Biochemist: The target is an HPt domain-containing protein from Pedobacter, possibly just one domain of it: MEPYSYQTIDLSYLKELSMGDTGYELEMAEKFVELVSDEMIQLAAYLEGGDIEALKRLVHKMRSTIYLMGLRPKLIIAIEAIEYEKLAAEQLKFHVDAILTVCRKAKEEVLLFLDKTR

The starting binder is a nanobody, numbered sequentially along its chain: QVQLVESGGGLVQAGGSLRLSCAASGRTSDITIVGWFRQAPGKEREIVGAILWGSGSTYYADSVRGRVTISRDYAQNTVYLQMNSLKPEDTAVYYCAAAEELGSGLGLTPDDYDYWGQGTQVTVSS

Predicted starting complex, target first:
Amino acid sequence: MEPYSYQTIDLSYLKELSMGDTGYELEMAEKFVELVSDEMIQLAAYLEGGDIEALKRLVHKMRSTIYLMGLRPKLIIAIEAIEYEKLAAEQLKFHVDAILTVCRKAKEEVLLFLDKTR
Amino acid sequence: QVQLVESGGGLVQAGGSLRLSCAASGRTSDITIVGWFRQAPGKEREIVGAILWGSGSTYYADSVRGRVTISRDYAQNTVYLQMNSLKPEDTAVYYCAAAEELGSGLGLTPDDYDYWGQGTQVTVSS
């Protein structure tokens, strides 16, 4: 029987924070789903609307949401490119779409974690 | 398992165009990104560009930006690399690669990829 593992999220940080408190783990996982869902909608909207300054501010804010579920290694390059580089429209779209791709997969895995833990 | 087969390579004069194809087969539903790489003799394999499978968003290396276009055909599970204004320095073996996950390099390095084609030679004469 294979041990359960996730391809996208890493729960190590959440487990350290919770120190065995499963109620805390569930609360933080539920908060992640709520925040990341709203952030993904905003991210797509700012990209579509061409609001680059709002996009940069949102990506900066998303760091705390992303770090909670161990997504930093997968996303930090895209986040920093959006925040600090002069990107052509095509490049900006690629990095935003990479963030959306990872966040969508992460959300699916957190929902699975919630289903199995409740 | 995913298999990748490149085609469309050949000999072309400088300034010319080629379209390379990468046909994917097997368990293709899990692919997240496809990349095109090239390797000139005596050099390391380098990114040419990549496409996110779901969104169609593309990335191009600076050395080829403005001269290449990557596109996909969902129905045929095929990715294309259209190359224009070819230069002798574009001479290389061109590889397609695919991954199920975006790696820490965002699909921009060879280490990010799980599956590789065998390559197709492109030779650009002056």

How does it sit?

Structural biologist: Mostly against the target's helices. In the binder's CDR2, Leu52 lies against target Phe94, Asp97 and Ala98, Ser55 and Ser57 hydrogen-bond to Asp97, and Tyr59 rests on Phe94. In CDR3, Leu102 covers target Ala98, Thr101 and Val102, Leu106 meets Ile77 and Ala78, and Leu108 touches Phe94. CDR1's Thr32 hydrogen-bonds to target Lys105. All structures and outcomes here are computed rather than measured, each effect coming from a comparison of predicted interfaces.

Biochemist: Should I prioritize p.Leu106Thr when choosing which binders to make?

Structural biologist: No, predicted binding falls, so we keep the starting design. Leucine sits against target Ile77 and Ala78, whereas threonine only grazes Lys74, Ala78, Phe94 and His95. A shorter, more polar side chain probably covers that nonpolar patch less well.

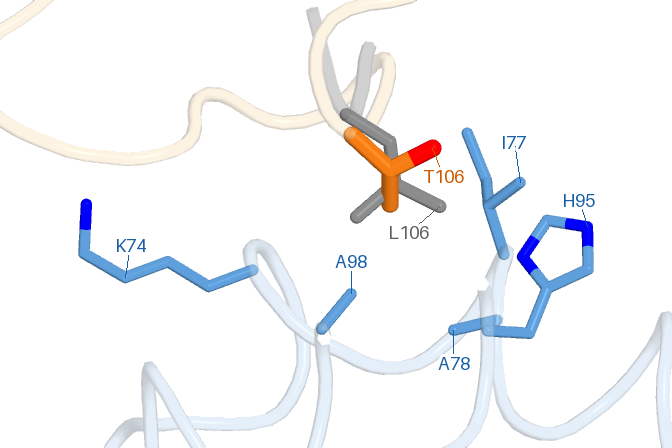
The p.Leu106Thr site with target Lys74, Ile77, Ala78, His95 and Ala98, showing the old side chain in gray, the new in orange and target residues in blue. Each close-up shows one of several predicted models, with close polar atoms joined by dashes; the text goes by what most predictions agree on, which may be fewer bonds.

Biochemist: Does p.Gly105Asn retain, exceed or fall short of the starting design's binding?

Structural biologist: It exceeds it in the prediction and becomes the best design so far. Glycine and asparagine both just brush target Ile77, so the contacts don't explain the gain. Replacing a flexible glycine might steady CDR3, but that is conjecture.

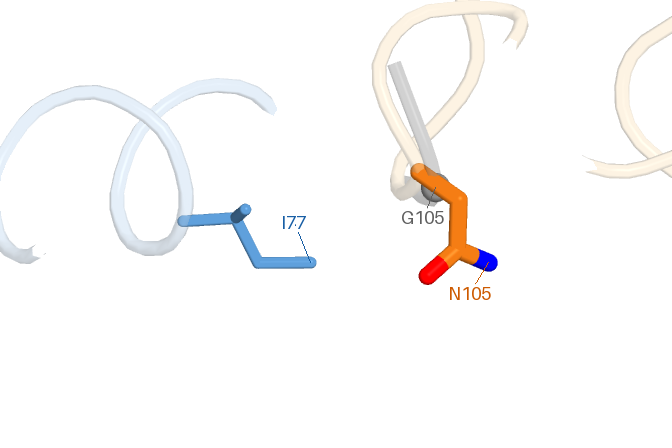
The p.Gly105Asn site with target Ile77.

Biochemist: Does p.Leu52Tyr/p.Tyr59Asn/p.Leu106Ile weaken binding?

Structural biologist: Yes, it is predicted to, so the trio is dropped. Tyr52 keeps leucine's partners and adds hydrogen bonds to the backbone of target Phe94 and Ala98. Asn59 still meets Phe94, while Ile106 keeps Ile77 and trades Ala78 for His95 and Ala98. However, binder Ser57 loses its hydrogen bond to target Lys93 and its contact with Phe94, and binder Ser55 loses packing against Asp97. The bulky tyrosine may unsettle CDR2, though no mutation can be blamed individually.

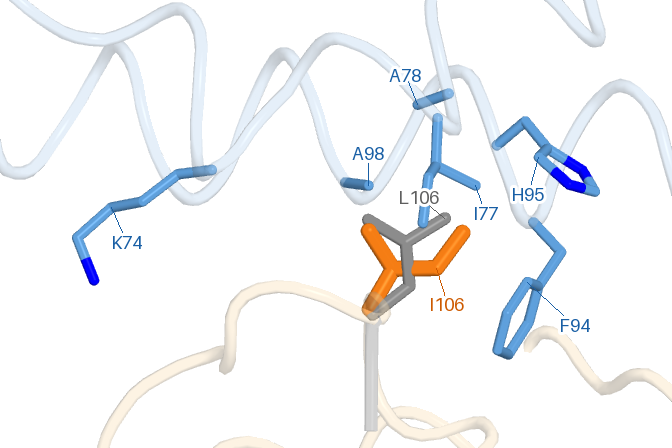
The p.Leu106Ile site with target Lys74, Ile77, Ala78, Phe94, His95 and Ala98.

Biochemist: Is the p.Gly54Asp/p.Glu100Asp/p.Ser104Glu variant worse at binding than the best design so far?

Structural biologist: No, it's predicted to be better, and all three mutations carry forward. In CDR2, Gly54 has no lasting contact, but Asp54 forms a salt bridge with target Arg104. In CDR3, Glu104 settles against target Pro73, which serine only skims. Asp100 gives up Glu100's backbone hydrogen bond to target Lys105. Extra negative charge plausibly suits this arginine- and lysine-bearing surface, but the credit belongs to the set.

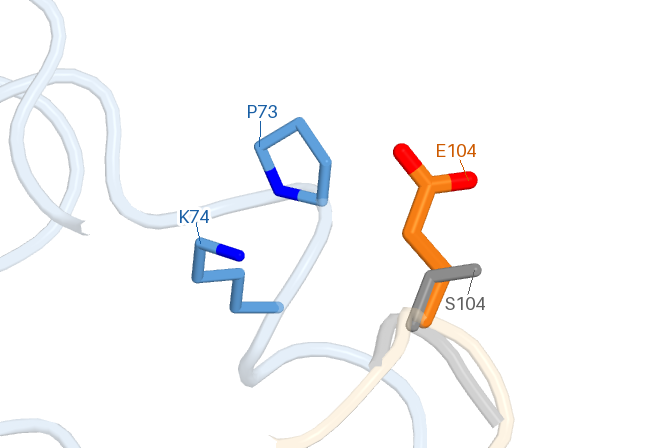
The p.Ser104Glu site with target Pro73 and Lys74.

Biochemist: So if I introduce p.Thr109Ser, does binding go down?

Structural biologist: No, it holds steady in the model, and we keep Thr109. Neither side chain at this CDR3 position makes lasting contact with the target, so losing a methyl group probably matters little.

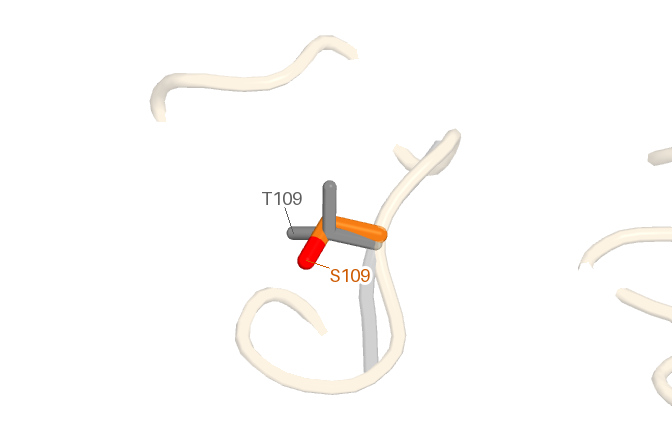
The p.Thr109Ser site, with no target residue close enough to draw.

Biochemist: True or false: p.Asp114Ser would cost the binder some of its binding.

Structural biologist: False; predicted binding is retained, and Asp114 stays. Neither aspartate nor serine engages the target from this part of CDR3, so the charge seems dispensable for the interface.

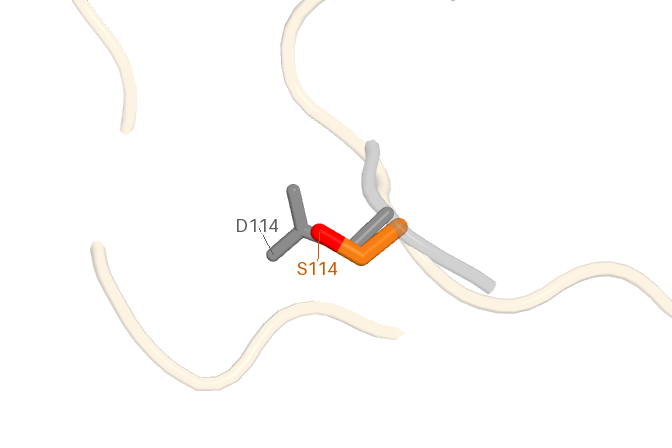
The p.Asp114Ser site, with no target residue near enough to show.

Biochemist: Should p.Leu52Met/p.Asn105Ser/p.Leu106Tyr be a priority?

Structural biologist: No, predicted binding falls sharply, and we leave it behind. Met52 keeps leucine's partners, and Ser105 loses the faint touch on target Ile77. Tyr106 spreads further than leucine, hydrogen-bonding to the backbone of target Lys74, Leu75 and Ala78, while binder Leu102 shifts from target Val102 to Thr101. The ring may displace CDR3, and losing the helpful Asn105 may contribute, but this round can't separate the causes.

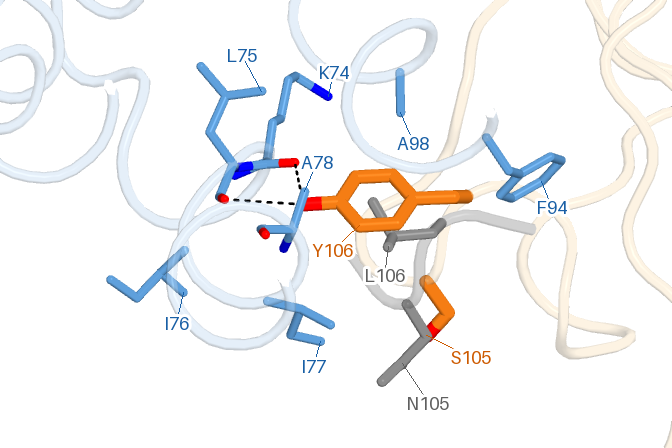
The p.Asn105Ser and p.Leu106Tyr sites with target Lys74, Leu75, Ile76, Ile77, Ala78, Phe94 and Ala98.

Biochemist: How does p.Leu52Val/p.Ser55Thr/p.Ser57Asn compare with the best design so far?

Structural biologist: Its predicted binding falls far short, so it is discarded. The model can't place this variant reliably, leaving no new contacts to interpret. All three original residues touch target Asp97, and Leu52 and Ser57 also meet Phe94. Shortening the leucine while enlarging both serines may spoil a close fit.

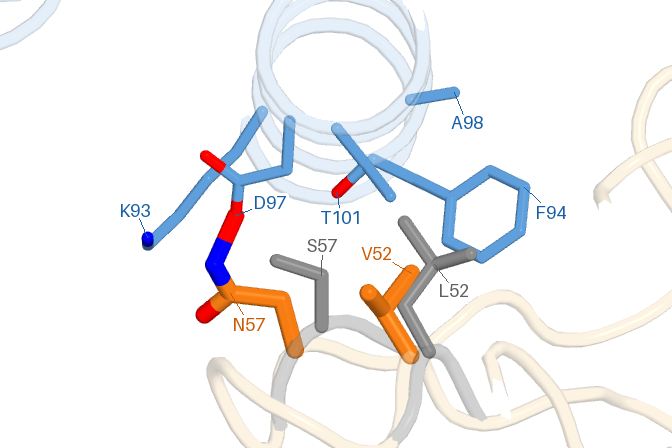
The p.Leu52Val and p.Ser57Asn sites with target Lys93, Phe94, Asp97, Ala98 and Thr101.

Biochemist: Does p.Leu52Arg on its own weaken binding?

Structural biologist: Yes, severely, according to the prediction, so Leu52 stays. Again, no trustworthy arrangement of the complex emerges. Arginine might look like a partner for target Asp97, but leucine also lies against Phe94 and Ala98. A long, charged side chain is probably hard to accommodate in that largely nonpolar spot.

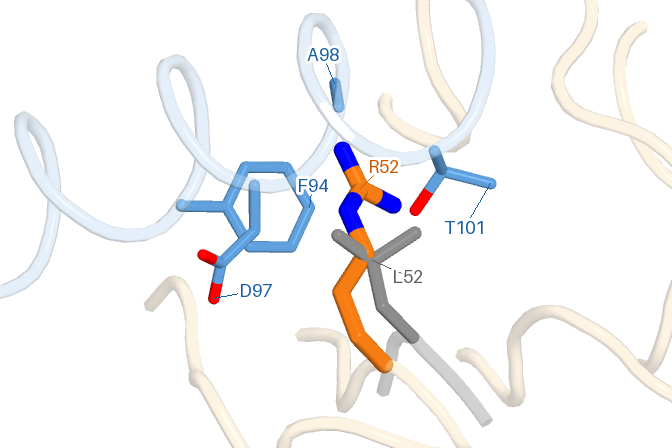
The p.Leu52Arg site with target Phe94, Asp97, Ala98 and Thr101.

Biochemist: Is p.Tyr59Glu a worse binder than the best design so far?

Structural biologist: No, it's predicted to be better and takes over as the best design so far. Like tyrosine, glutamate rests against target Phe94, but it adds a hydrogen bond to Gln91. Its methylene groups can lie beside the ring while its carboxylate accepts that bond, which apparently outweighs binder Leu108 losing its contact with Phe94.

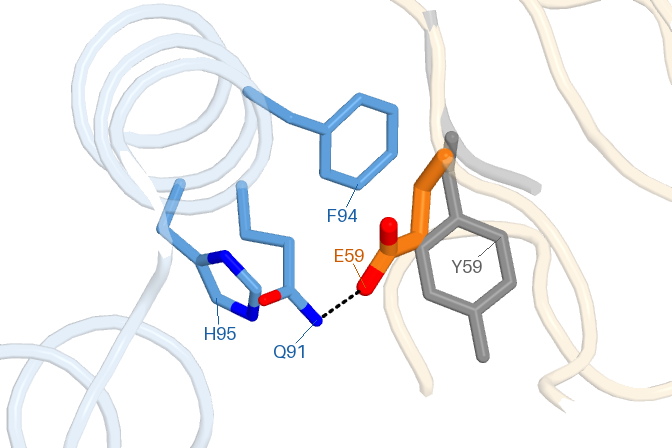
The p.Tyr59Glu site with target Gln91, Phe94 and His95.

Biochemist: If I introduce p.Thr58His next door, does binding go down?

Structural biologist: No, modelled binding stays about level, and we keep Thr58. Both residues hydrogen-bond to target Glu90, so this CDR2 position seems to tolerate a different shape with that link intact.

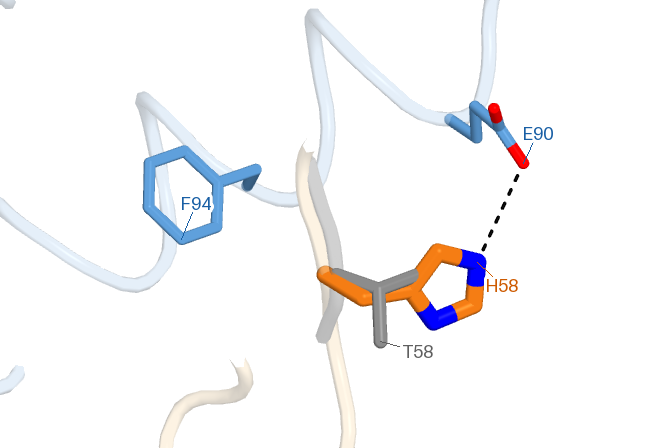
The p.Thr58His site with target Glu90 and Phe94.

Biochemist: True or false: p.Leu106Thr would cost binding in the current background.

Structural biologist: True, predicted binding is lost, and leucine stays. Threonine now leans on target Phe94 instead of Ile77 and Ala78, and binder Leu102 picks up target Thr101. Those contacts apparently don't replace what leucine supplies, echoing the first round.

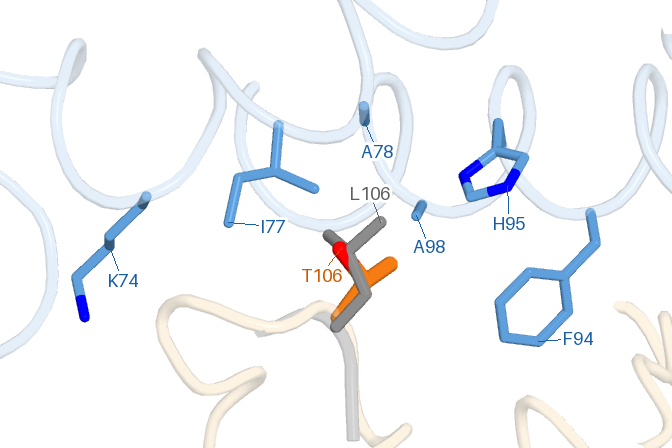
The p.Leu106Thr site with target Lys74, Ile77, Ala78, Phe94, His95 and Ala98.

Biochemist: Would you prioritize p.Ile33Phe/p.Ala50Leu/p.Asp100Gln?

Structural biologist: No, expected binding falls, so none is kept. In CDR1, Phe33 loses isoleucine's light touch on target Phe94, while in CDR2, Leu50 presses against that ring more fully than alanine. Gln100 only skims target Gln7 and Lys105. Binder Glu101 gains contact with target Lys74, but binder Glu59 loses its hydrogen bond to Gln91. Added bulk near Phe94 may disturb that bond, though the three effects are entangled.

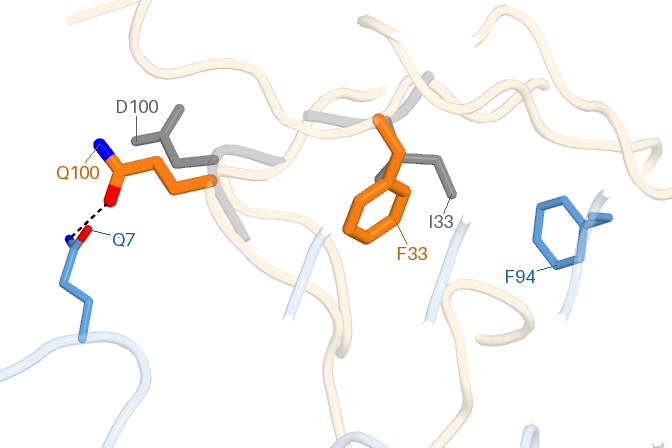
The p.Ile33Phe and p.Asp100Gln sites with target Gln7 and Phe94.

Biochemist: Does p.Asp54Glu retain, exceed or fall short of the binding of the best design so far?

Structural biologist: It retains it in the prediction, and Asp54 stays. Either acid forms the salt bridge with target Arg104, whose flexible side chain can presumably adjust to the extra methylene.

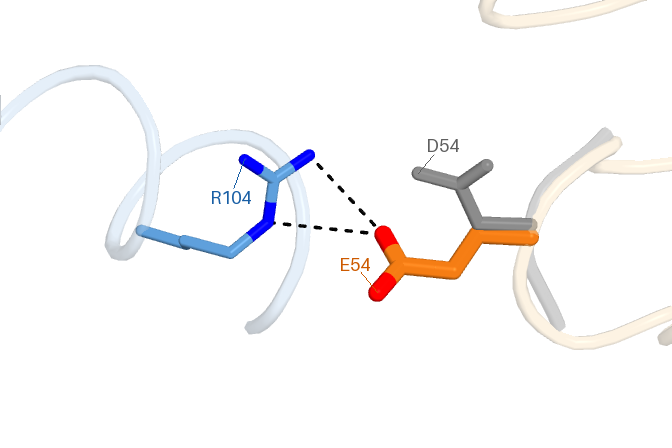
The p.Asp54Glu site with target Arg104.

Biochemist: Does p.Leu106Gly weaken binding?

Structural biologist: Yes, computed binding drops, so we keep leucine. Its packing against target Ile77 and Ala78 gives way to glancing contact with Ile77 and Phe94. Binder Glu101 picks up target Lys74, apparently without compensating. Like threonine, glycine probably leaves the nonpolar patch underfilled.

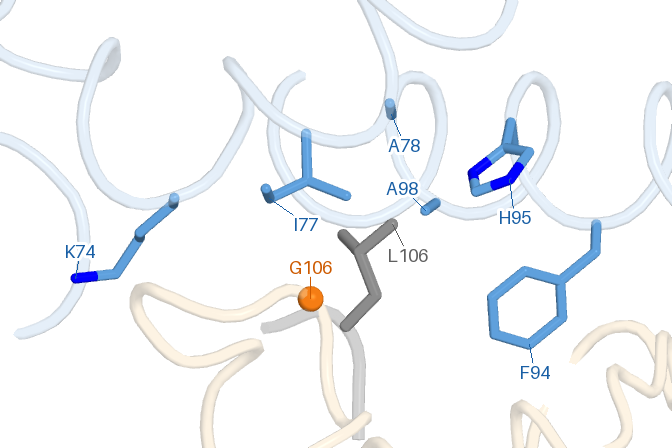
The p.Leu106Gly site with target Lys74, Ile77, Ala78, Phe94, His95 and Ala98.

Biochemist: Is p.Ser55Ile/p.Ser57Gly/p.Glu59Leu worse at binding than the best design so far?

Structural biologist: Yes, far worse in the prediction, and it is set aside. The model finds no dependable placement for it. The original serines hydrogen-bond to target Asp97, and Glu59 to Gln91. None of the replacements has a side chain that can do so, which plausibly explains the loss without singling out one mutation.

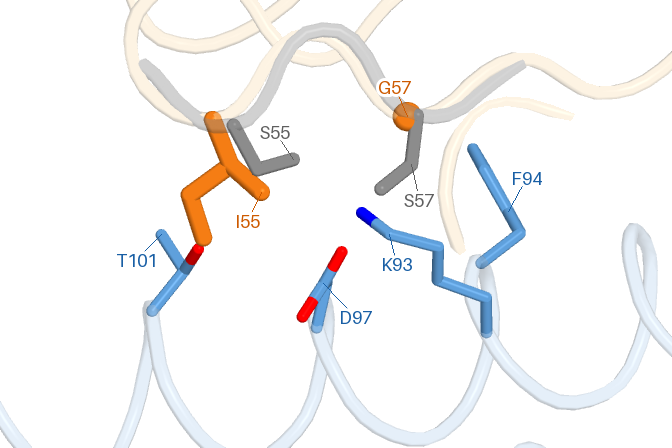
The p.Ser55Ile and p.Ser57Gly sites, laid onto the earlier design's pose, with target Lys93, Phe94, Asp97 and Thr101.

Biochemist: Which design comes out best overall?

Structural biologist: The one carrying p.Gly54Asp/p.Tyr59Glu/p.Glu100Asp/p.Ser104Glu/p.Gly105Asn. It is predicted to bind far better than the start, with a confidently modelled interface: QVQLVESGGGLVQAGGSLRLSCAASGRTSDITIVGWFRQAPGKEREIVGAILWDSGSTEYADSVRGRVTISRDYAQNTVYLQMNSLKPEDTAVYYCAAADELGENLGLTPDDYDYWGQGTQVTVSS

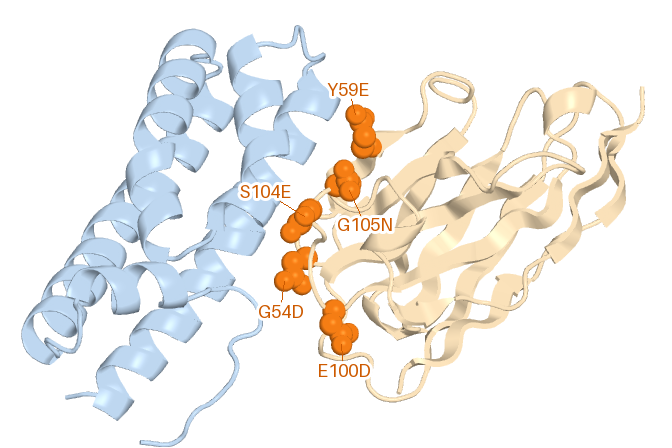
The whole final complex, with the target pale blue, the binder pale orange and side chains that differ from the start as orange spheres.

Biochemist: What does this target want from a binder?

Structural biologist: The predictions favor medium-sized nonpolar side chains surrounded by polar partners. Binder Leu52 covers target Phe94 and Ala98, and binder Leu106 covers Ile77 and Ala78. Every variant replacing either fares worse, though only arginine at 52 and threonine or glycine at 106 are tested alone. Binder Leu102, never mutated, completes the packing at target Ala98 and Val102.

Around that core, they favor small hydrogen-bond donors at binder positions 55 and 57 for target Asp97, glutamate at 59 for target Gln91, and either acid at 54 for target Arg104. Asn105 helps for unclear reasons, while Asp100 and Glu104 are supported only as part of a set with Asp54. Binder positions 58, 109 and 114 tolerate the substitutions tried.

The predictions argue against putting arginine at 52, shrinking 106, or stripping CDR2 of its hydrogen-bonding side chains. They also suggest caution with added bulk, since both variants that gain hydrogen bonds through a new tyrosine are still predicted to bind worse.